Mutating a nanobody against Aspergillus Sin3b

The target is protein Sin3b from Aspergillus.

Target sequence: MSSSEPGRSSQKGSGNDGSMGIMDAASFVNKVKDRFAERPELFNEFLLILQAYQRESRPLRKVYEQVEDLFGGEPDLMKDFKKFLPETTAYGR

Starting nanobody, numbered sequentially along the chain: EVQLVESGGGLVRAGGSLRLSCAASLRDLNPVLRVMGWFRQDPGKEREFVAAITWRSGKTSYPDSVKGRFTISKDNARNAVYLQMNNLKPEDTAVYYCAVLLLPRDTGELYLYWGQGTQVTVSS

Predicted structure:
């Protein structure tokens, strides 16, 4: 039983409403890491932002703003990141 | 190191319900991103995405084929996820695999782990 992990995620999951599946999340993180490959301090900053959110030290709105500042020149990354967030509002109180 | 243990599979008649469990051991990892979920697979076919939950936010995702019938949930204290499967159909017959995607802070590397699978069989 070799795992069939890499192949291609089949079409079966594409009926989603734009929500992040596991493979979509993996692709996004790899894309961020690749985009910042020559500036690893920026990828590290992304990890720090996620860590702060994980620890509940920041409202979601602040996390969104920090990621928006970080991805300011990378609109495709920002579009992908928004798929992790609740659709109704970036404002999280 | 991560270990995933699935349970709850079995044989059930069409229209019935099953609840799958997946307990995770996440020793020595402090992930900044954790997405857990379920895939399923028939022999000779590709694995099909079934459900996912982003751990911190609780945001869930499902394909149309199971939406409305399957619900993923989590238990923070037990590091576990559950898949409640209602109104089961013969086409839901498959081996169901738990999966977890982790991004640890210290390595910055993605890890994708799979359980060994649990059989679900739905008879007509």
């Amino acid at each position: 039983m070799s795992s069939s992990e890499p192949g291609r995620s089949s079409q079966k999951g594409s009926g989603n409403d734009g929500s992040m599946g596991i493979m979509d999340a993996a692709s996004f993180v790899n894309k961020v890491k690749d985009r910042f490959a020559e500036r690893p301090e920026l990828f590290n900053e992304f990890l720090l932002i996620l860590q702060a959110y994980q620890r509940e030290s920041r409202p979601l709105r602040k996390v969104y703003e920090q990621v928006e500042d970080l991805f300011g020149g990378e609109p495709d990354l920002m579009k992908d990141f928004k798929k992790f967030l609740p659709e109704t509002t970036a404002y999280g109180r | 190191e991560v270990q995933l243990v699935e349970s709850g599979g079995g044989l059930v008649r069409a229209g019935g319900s099953l609840r799958l469990s997946c307990a995770a051991s996440l020793r020595d990892l402090n992930p900044v991103l954790r997405v857990m979920g379920w895939f399923r697979q028939d022999p000779g076919k590709e694995r099909e995405f079934v459900a996912a939950i982003t751990w911190r936010s609780g945001k869930t995702s499902y394909p149309d084929s199971v939406k409305g019938r399957f619900t993923i949930s989590k238990d923070n204290a037990r590091n576990a996820v559950y898949l409640q499967m209602n109104n089961l159909k013969p086409e839901d017959t498959a081996v169901y695999y738990c999966a977890v995607l982790l991004l640890p802070r210290d390595t910055g590397e993605l890890y994708l782990y799979w359980g060994q699978g649990t059989q679900v069989t739905v008879s007509s």

All structures and binding outcomes here are predicted by computation, not measured.

The first step is A52→M/L110→R. In the binder, A52 of CDR2 grazes target I22, and L110 of CDR3 rests on target A26 and V29. The predicted change in binding is a decrease, so the starting design remains the parent sequence. The variant has no reliable pose. Arginine may be repelled by nearby target K33, or methionine may be too bulky, but the two effects cannot be separated.

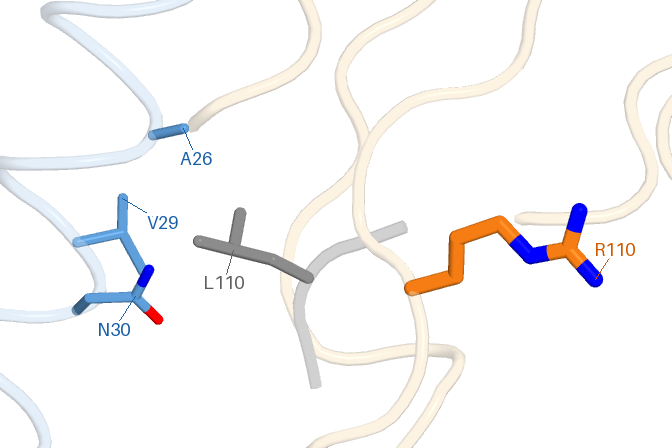
L110→R is overlaid on the parent pose near target A26, V29 and N30, with the old side chain gray, the new one orange and target residues blue. Throughout, dashed lines are the polar contacts of just the one model drawn; only those that persist from model to model count as bonds in the text.

Next comes S57→T/T60→P in CDR2. Binder S57 brushes target Y53 and F84, and binder T60 brushes target S19. The pair is predicted to be neutral for binding and is not kept. Neither new residue holds a steady contact, which suggests that these side chains contribute little in this pose.

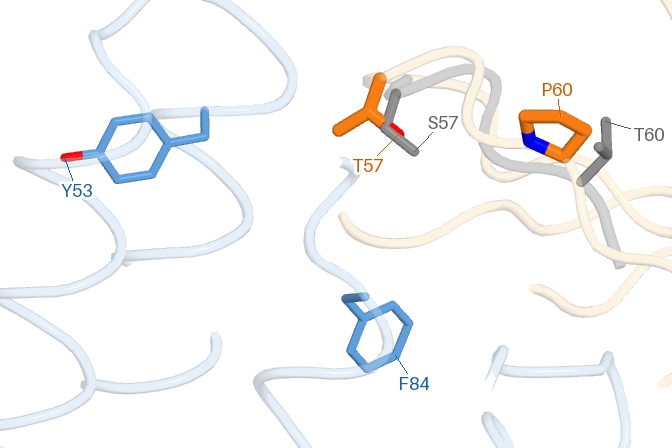
S57→T/T60→P is shown with target Y53 and F84.

L33→I changes a CDR1 leucine that lightly touches target V29. The variant is expected to bind more weakly than the parent sequence and is dropped. It cannot be placed on the target with confidence. Isoleucine is similarly hydrophobic but branches closer to the backbone, so shape may matter here.

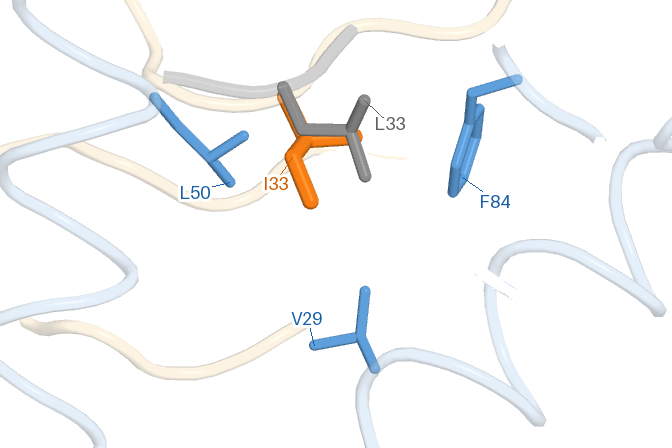
L33→I is overlaid on the parent pose beside target V29, L50 and F84.

V32→T alters the neighboring CDR1 residue, which lies against target L50 and Q51. The computed effect on binding is a reduction, and valine stays. No dependable pose emerges. Threonine swaps a methyl group for a hydroxyl, which probably suits the nonpolar surface of target L50 less well.

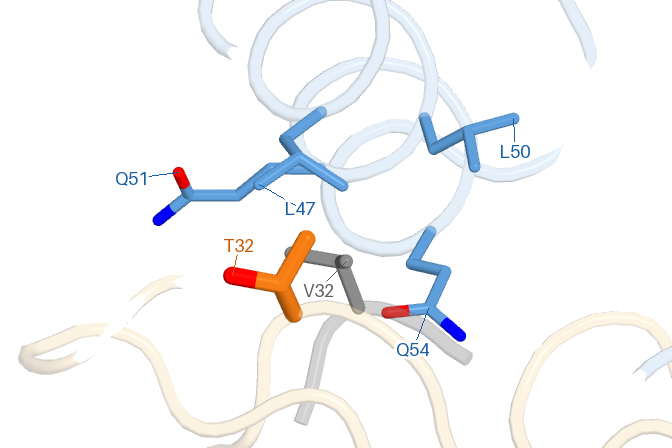
V32→T is shown with target L47, L50, Q51 and Q54.

In V35→Y/K59→I, the CDR1 valine contacts target I22, while the CDR2 lysine leans on target L85 and hydrogen-bonds to the backbone of target K83 and L85. The prediction places the variant below the parent sequence, which is retained. Its pose is uncertain. Tyrosine may crowd the interface, and an isoleucine side chain cannot make hydrogen bonds, so either could be responsible.

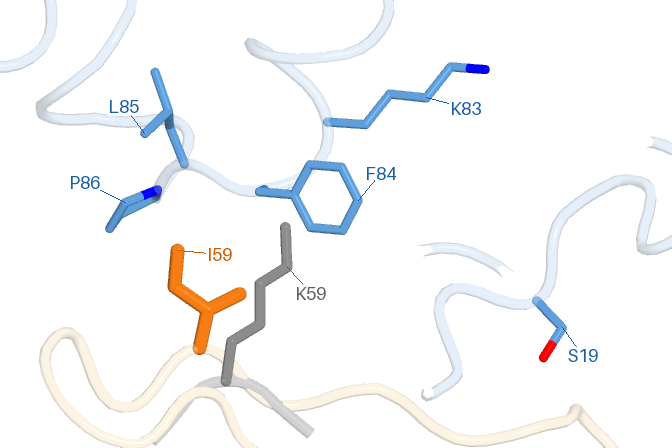
K59→I is shown with target K83, F84, L85 and P86.

G37→L/R56→T replaces a CDR1 glycine that skims target I22 and a CDR2 arginine lying against target Y53, Q54 and E56. The arginine also hydrogen-bonds to the backbone of target Q54 and forms a salt bridge with target E56. Predicted binding decreases, and both mutations are discarded. There is no trustworthy pose, but threonine plausibly lacks the reach for these contacts, and leucine may not fit where glycine does.

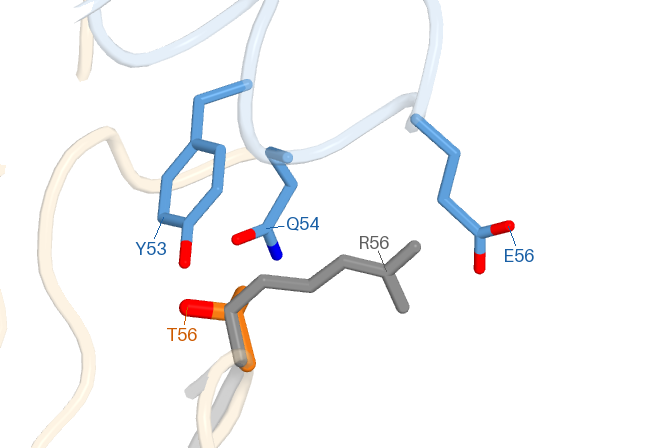
R56→T is overlaid on the parent pose beside target Y53, Q54 and E56.

K59→F changes only the binder lysine that bonds to the backbone of target K83 and L85. It is predicted to be detrimental to binding, so lysine stays. The complex is again poorly defined. A likely cost is the lost amino group, since a phenyl ring cannot replace its hydrogen bonds to backbone carbonyls.

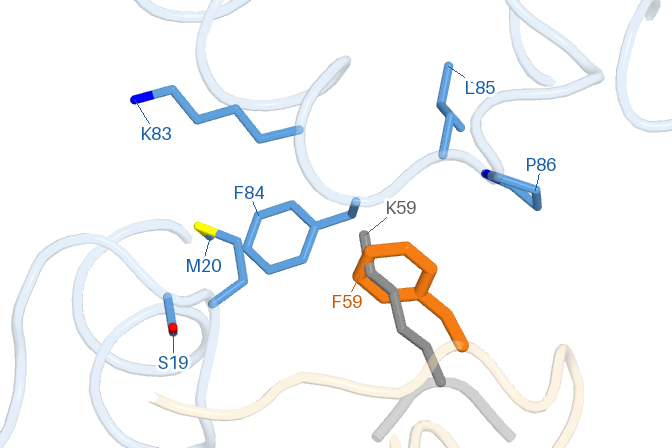
K59→F is shown with target K83, F84, L85 and P86.

L33→Y/M36→V changes CDR1 residues in marginal contact with target V29 and I22, respectively. The variant is expected to bind more weakly and is set aside. No convincing pose is found. A larger residue at binder position 33 or a shorter one at 36 might disturb the loop's own packing, though the contacts do not settle this.

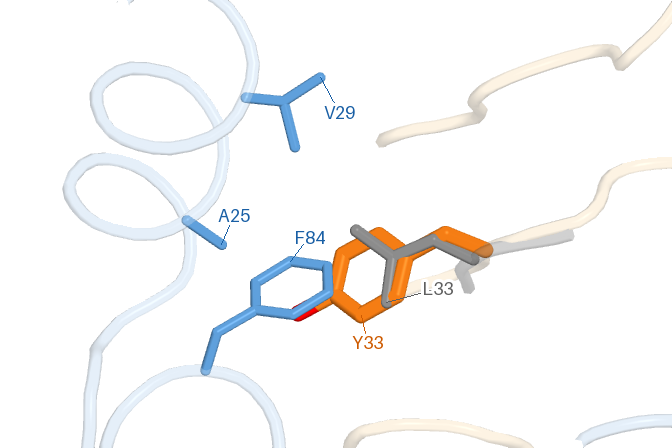
L33→Y is shown with target A25, V29 and F84.

R105→L replaces a CDR3 arginine that hydrogen-bonds to target N44 and lies along target L47, L48 and Q51. The computed effect on binding is an improvement, and the variant becomes the parent sequence. Leucine gives up the hydrogen bond but keeps the packing, and binder A52 now meets target G21. This leucine-rich face of the target helix seems to prefer a nonpolar partner to a charged one.

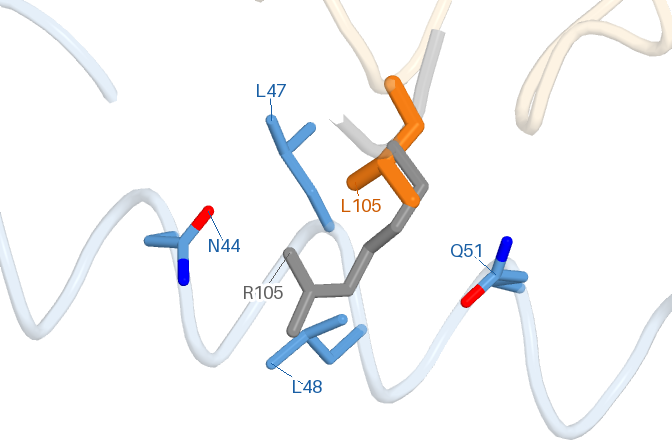
R105→L is shown with target N44, L47, L48 and Q51.

L33→N mutates the CDR1 leucine, which in the new parent sequence rests on target F84. The prediction places it far below that parent, and it is rejected. The variant has no reliable pose. A small polar amide is probably a poor substitute for leucine against an aromatic ring.

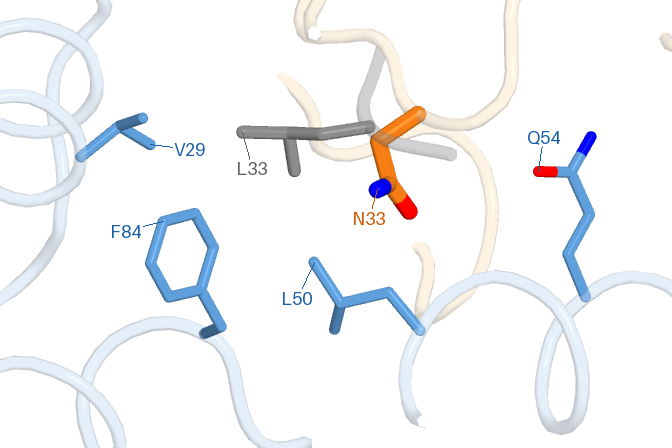
L33→N is overlaid on the parent pose beside target V29, L50, Q54 and F84.

P104→L changes a CDR3 proline with no lasting target contact. The predicted change in binding is an increase, and the mutation is carried forward. Leucine makes no steady contact either, although binder R56 regains its salt bridge with target E56. Local contacts do not explain the gain; removing proline's backbone constraint may let the loop settle differently.

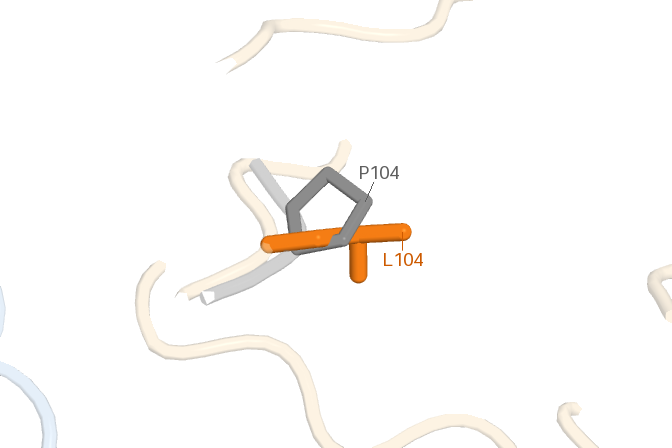
P104→L is shown with no target residue close enough to draw.

L105→V shortens the CDR3 side chain that now covers target L47 and L48. It is predicted to be detrimental to binding, so leucine stays. Valine contacts target L50 and Q51 instead, and binder R56 loses its hold on target E56. Being hydrophobic is apparently not enough here without leucine's reach.

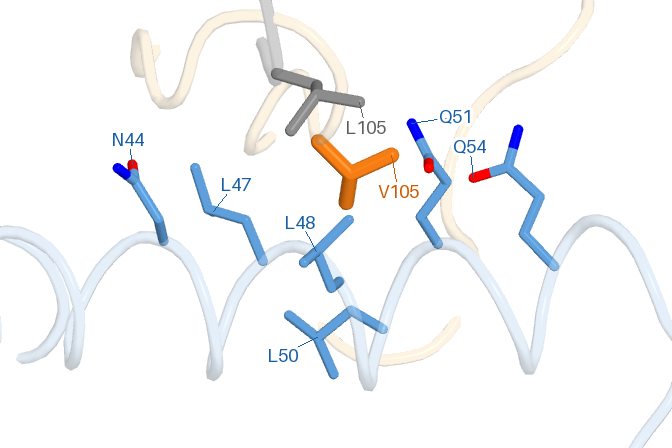
L105→V is shown with target L47, L48, L50 and Q51.

The next step is R56→F/L110→E. Binder R56 lies against target Y53, Q54 and E56, bonding to the backbone of the first and forming a salt bridge with the last. Binder L110 rests on target A26 and V29. The variant is expected to bind more tightly and becomes the parent sequence.

Binder F56 nestles among target L50, Y53, L60, F81 and L85, with a backbone hydrogen bond to target Y53. Binder E110 still touches target V29, and adds a hydrogen bond to target N30 and a salt bridge with target K33. Elsewhere, binder V35, S57 and K59 gain packing, while binder A52, L101 and G108 lose contacts. Both the buried ring and the complementary charge plausibly help, but neither is tested alone.

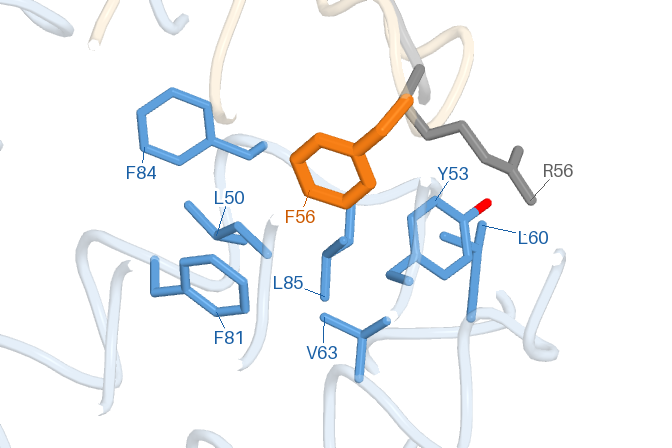
R56→F is shown with target L50, Y53, L60, F81 and L85.

G37→D/L112→T changes the binder glycine near target I22 and a CDR3 leucine resting on target M23. The computed effect on binding is neutral, and the parent sequence is unchanged. Aspartate packs against target G21 and I22 and bonds to the latter's backbone, while threonine only grazes target I22. Binder F39 and F49 lose contacts as others form elsewhere, so gains and losses may cancel.

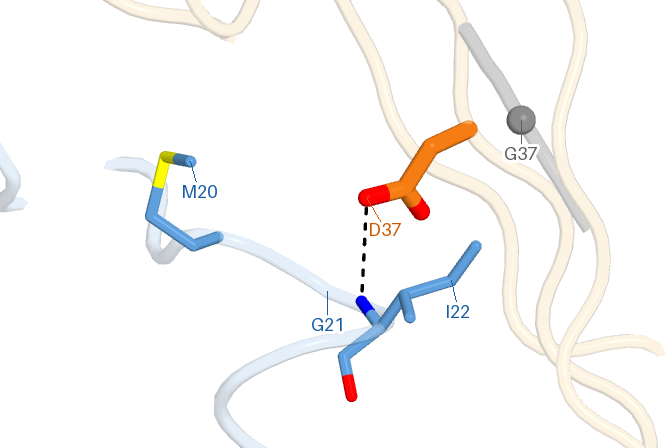
G37→D is shown with target M20, G21 and I22.

L105→V/L112→T shortens two CDR3 leucines, the first on target L47 and L48 and the second on target M23. The prediction places the pair below the parent sequence, and it is dropped. The pose shifts: valine moves to target L50 and Q51, threonine hardly reaches target I22, and binder F39 leaves target M23. New CDR1 contacts apparently fail to repay the lost hydrophobic packing.

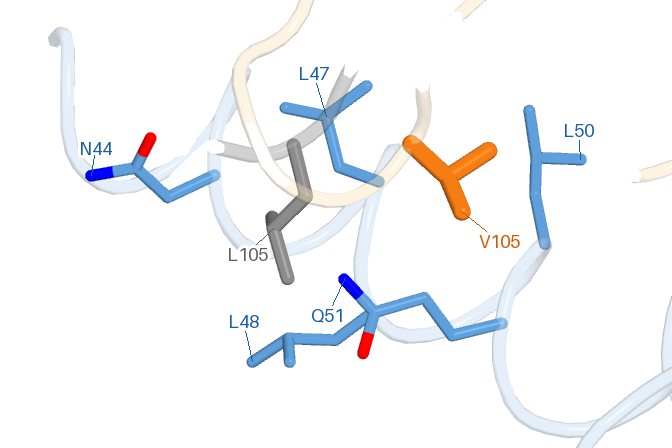
L105→V is shown with target N44, L47, L48, L50 and Q51.

In S57→M/G108→N, the CDR2 serine touches target L60 and L85 and hydrogen-bonds to the backbone of target F84, while the CDR3 glycine skims target K33, F43 and L47. Predicted binding decreases, and neither mutation is kept. Methionine contacts target Y53 and L85, and asparagine contacts target F43 and L47, but binder F56 loses target L60 and L85. Methionine may compete with its aromatic neighbor for space, though replacing the glycine could also strain CDR3.

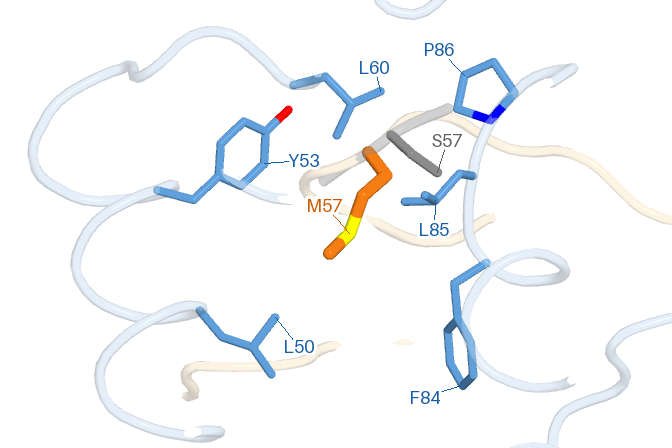
S57→M is shown with target Y53, L60, F84 and L85.

F56→A/L101→Q replaces the binder ring held among target L50, Y53, L60, F81 and L85, along with a CDR3 leucine on target A25 and A26. The pair is predicted to be severely detrimental to binding and is rejected. The binder shifts, and both new residues make only glancing contact. Removing the ring from its pocket and putting a polar group against the alanines probably both cost hydrophobic burial.

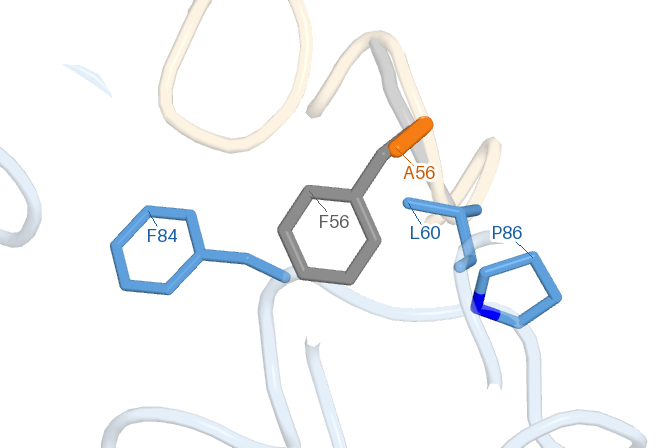
F56→A is shown near target L60, F84 and P86, with the parent binder overlaid on the variant's pose.

P31→A/L103→I changes a CDR1 proline that brushes target Q54 and a CDR3 leucine spanning target V29 and L47. The variant is expected to bind far more weakly and is discarded. Alanine has no steady contact, isoleucine keeps only target V29, and binder E109 and E110 both lose their salt bridges with target K33. The altered branching may displace CDR3, although losing the proline could also loosen CDR1.

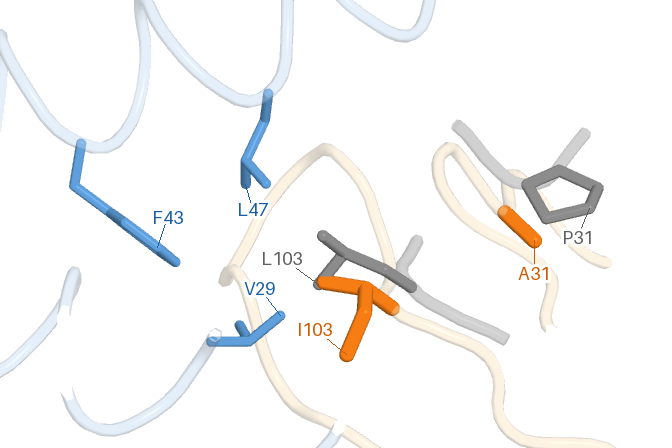
P31→A/L103→I is shown with target V29, F43 and L47.

The best design overall carries R56→F/P104→L/R105→L/L110→E. It is predicted to bind far better than the starting nanobody, with moderate confidence in the modelled interface.

Final sequence: EVQLVESGGGLVRAGGSLRLSCAASLRDLNPVLRVMGWFRQDPGKEREFVAAITWFSGKTSYPDSVKGRFTISKDNARNAVYLQMNNLKPEDTAVYYCAVLLLLLDTGEEYLYWGQGTQVTVSS

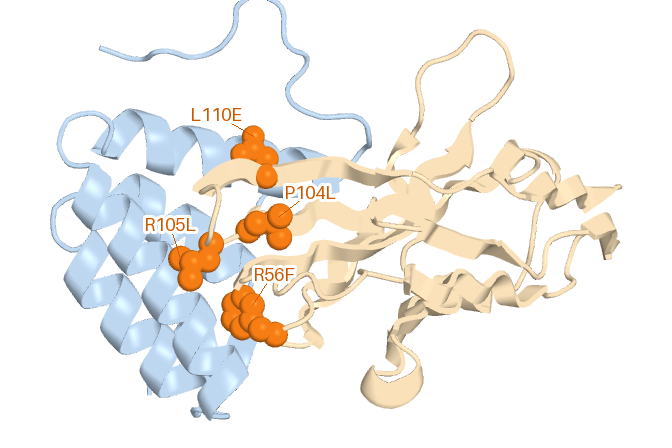
The final complex is shown with the target pale blue, the binder pale orange and the side chains that differ from the start as orange spheres.

The predictions favor a broad hydrophobic interface with a few well-placed polar groups. They prefer phenylalanine at binder position 56, in the pocket of target L50, Y53, L60, F81 and L85, together with glutamate at binder position 110, which joins binder E109 at target K33. Binder leucines at 101, 103 and 105 cover target A25, A26, V29, L47 and L48, and at 105 leucine is preferred to both arginine and valine. Leucine also outperforms proline at binder position 104, apparently indirectly. The binder does best keeping nonpolar V32 against target L50, L33 against target F84, and K59 beside target L85.

The predictions disfavor threonine at binder position 32, phenylalanine at 59, and isoleucine or asparagine at 33. With less certainty, because these mutations come in pairs, they also disfavor small side chains at 56, extra bulk at 35 or 57, glutamine at 101, isoleucine at 103 and positive charge at 110. On this target, a nonpolar side chain appears to need a matching length and branching as well as hydrophobicity.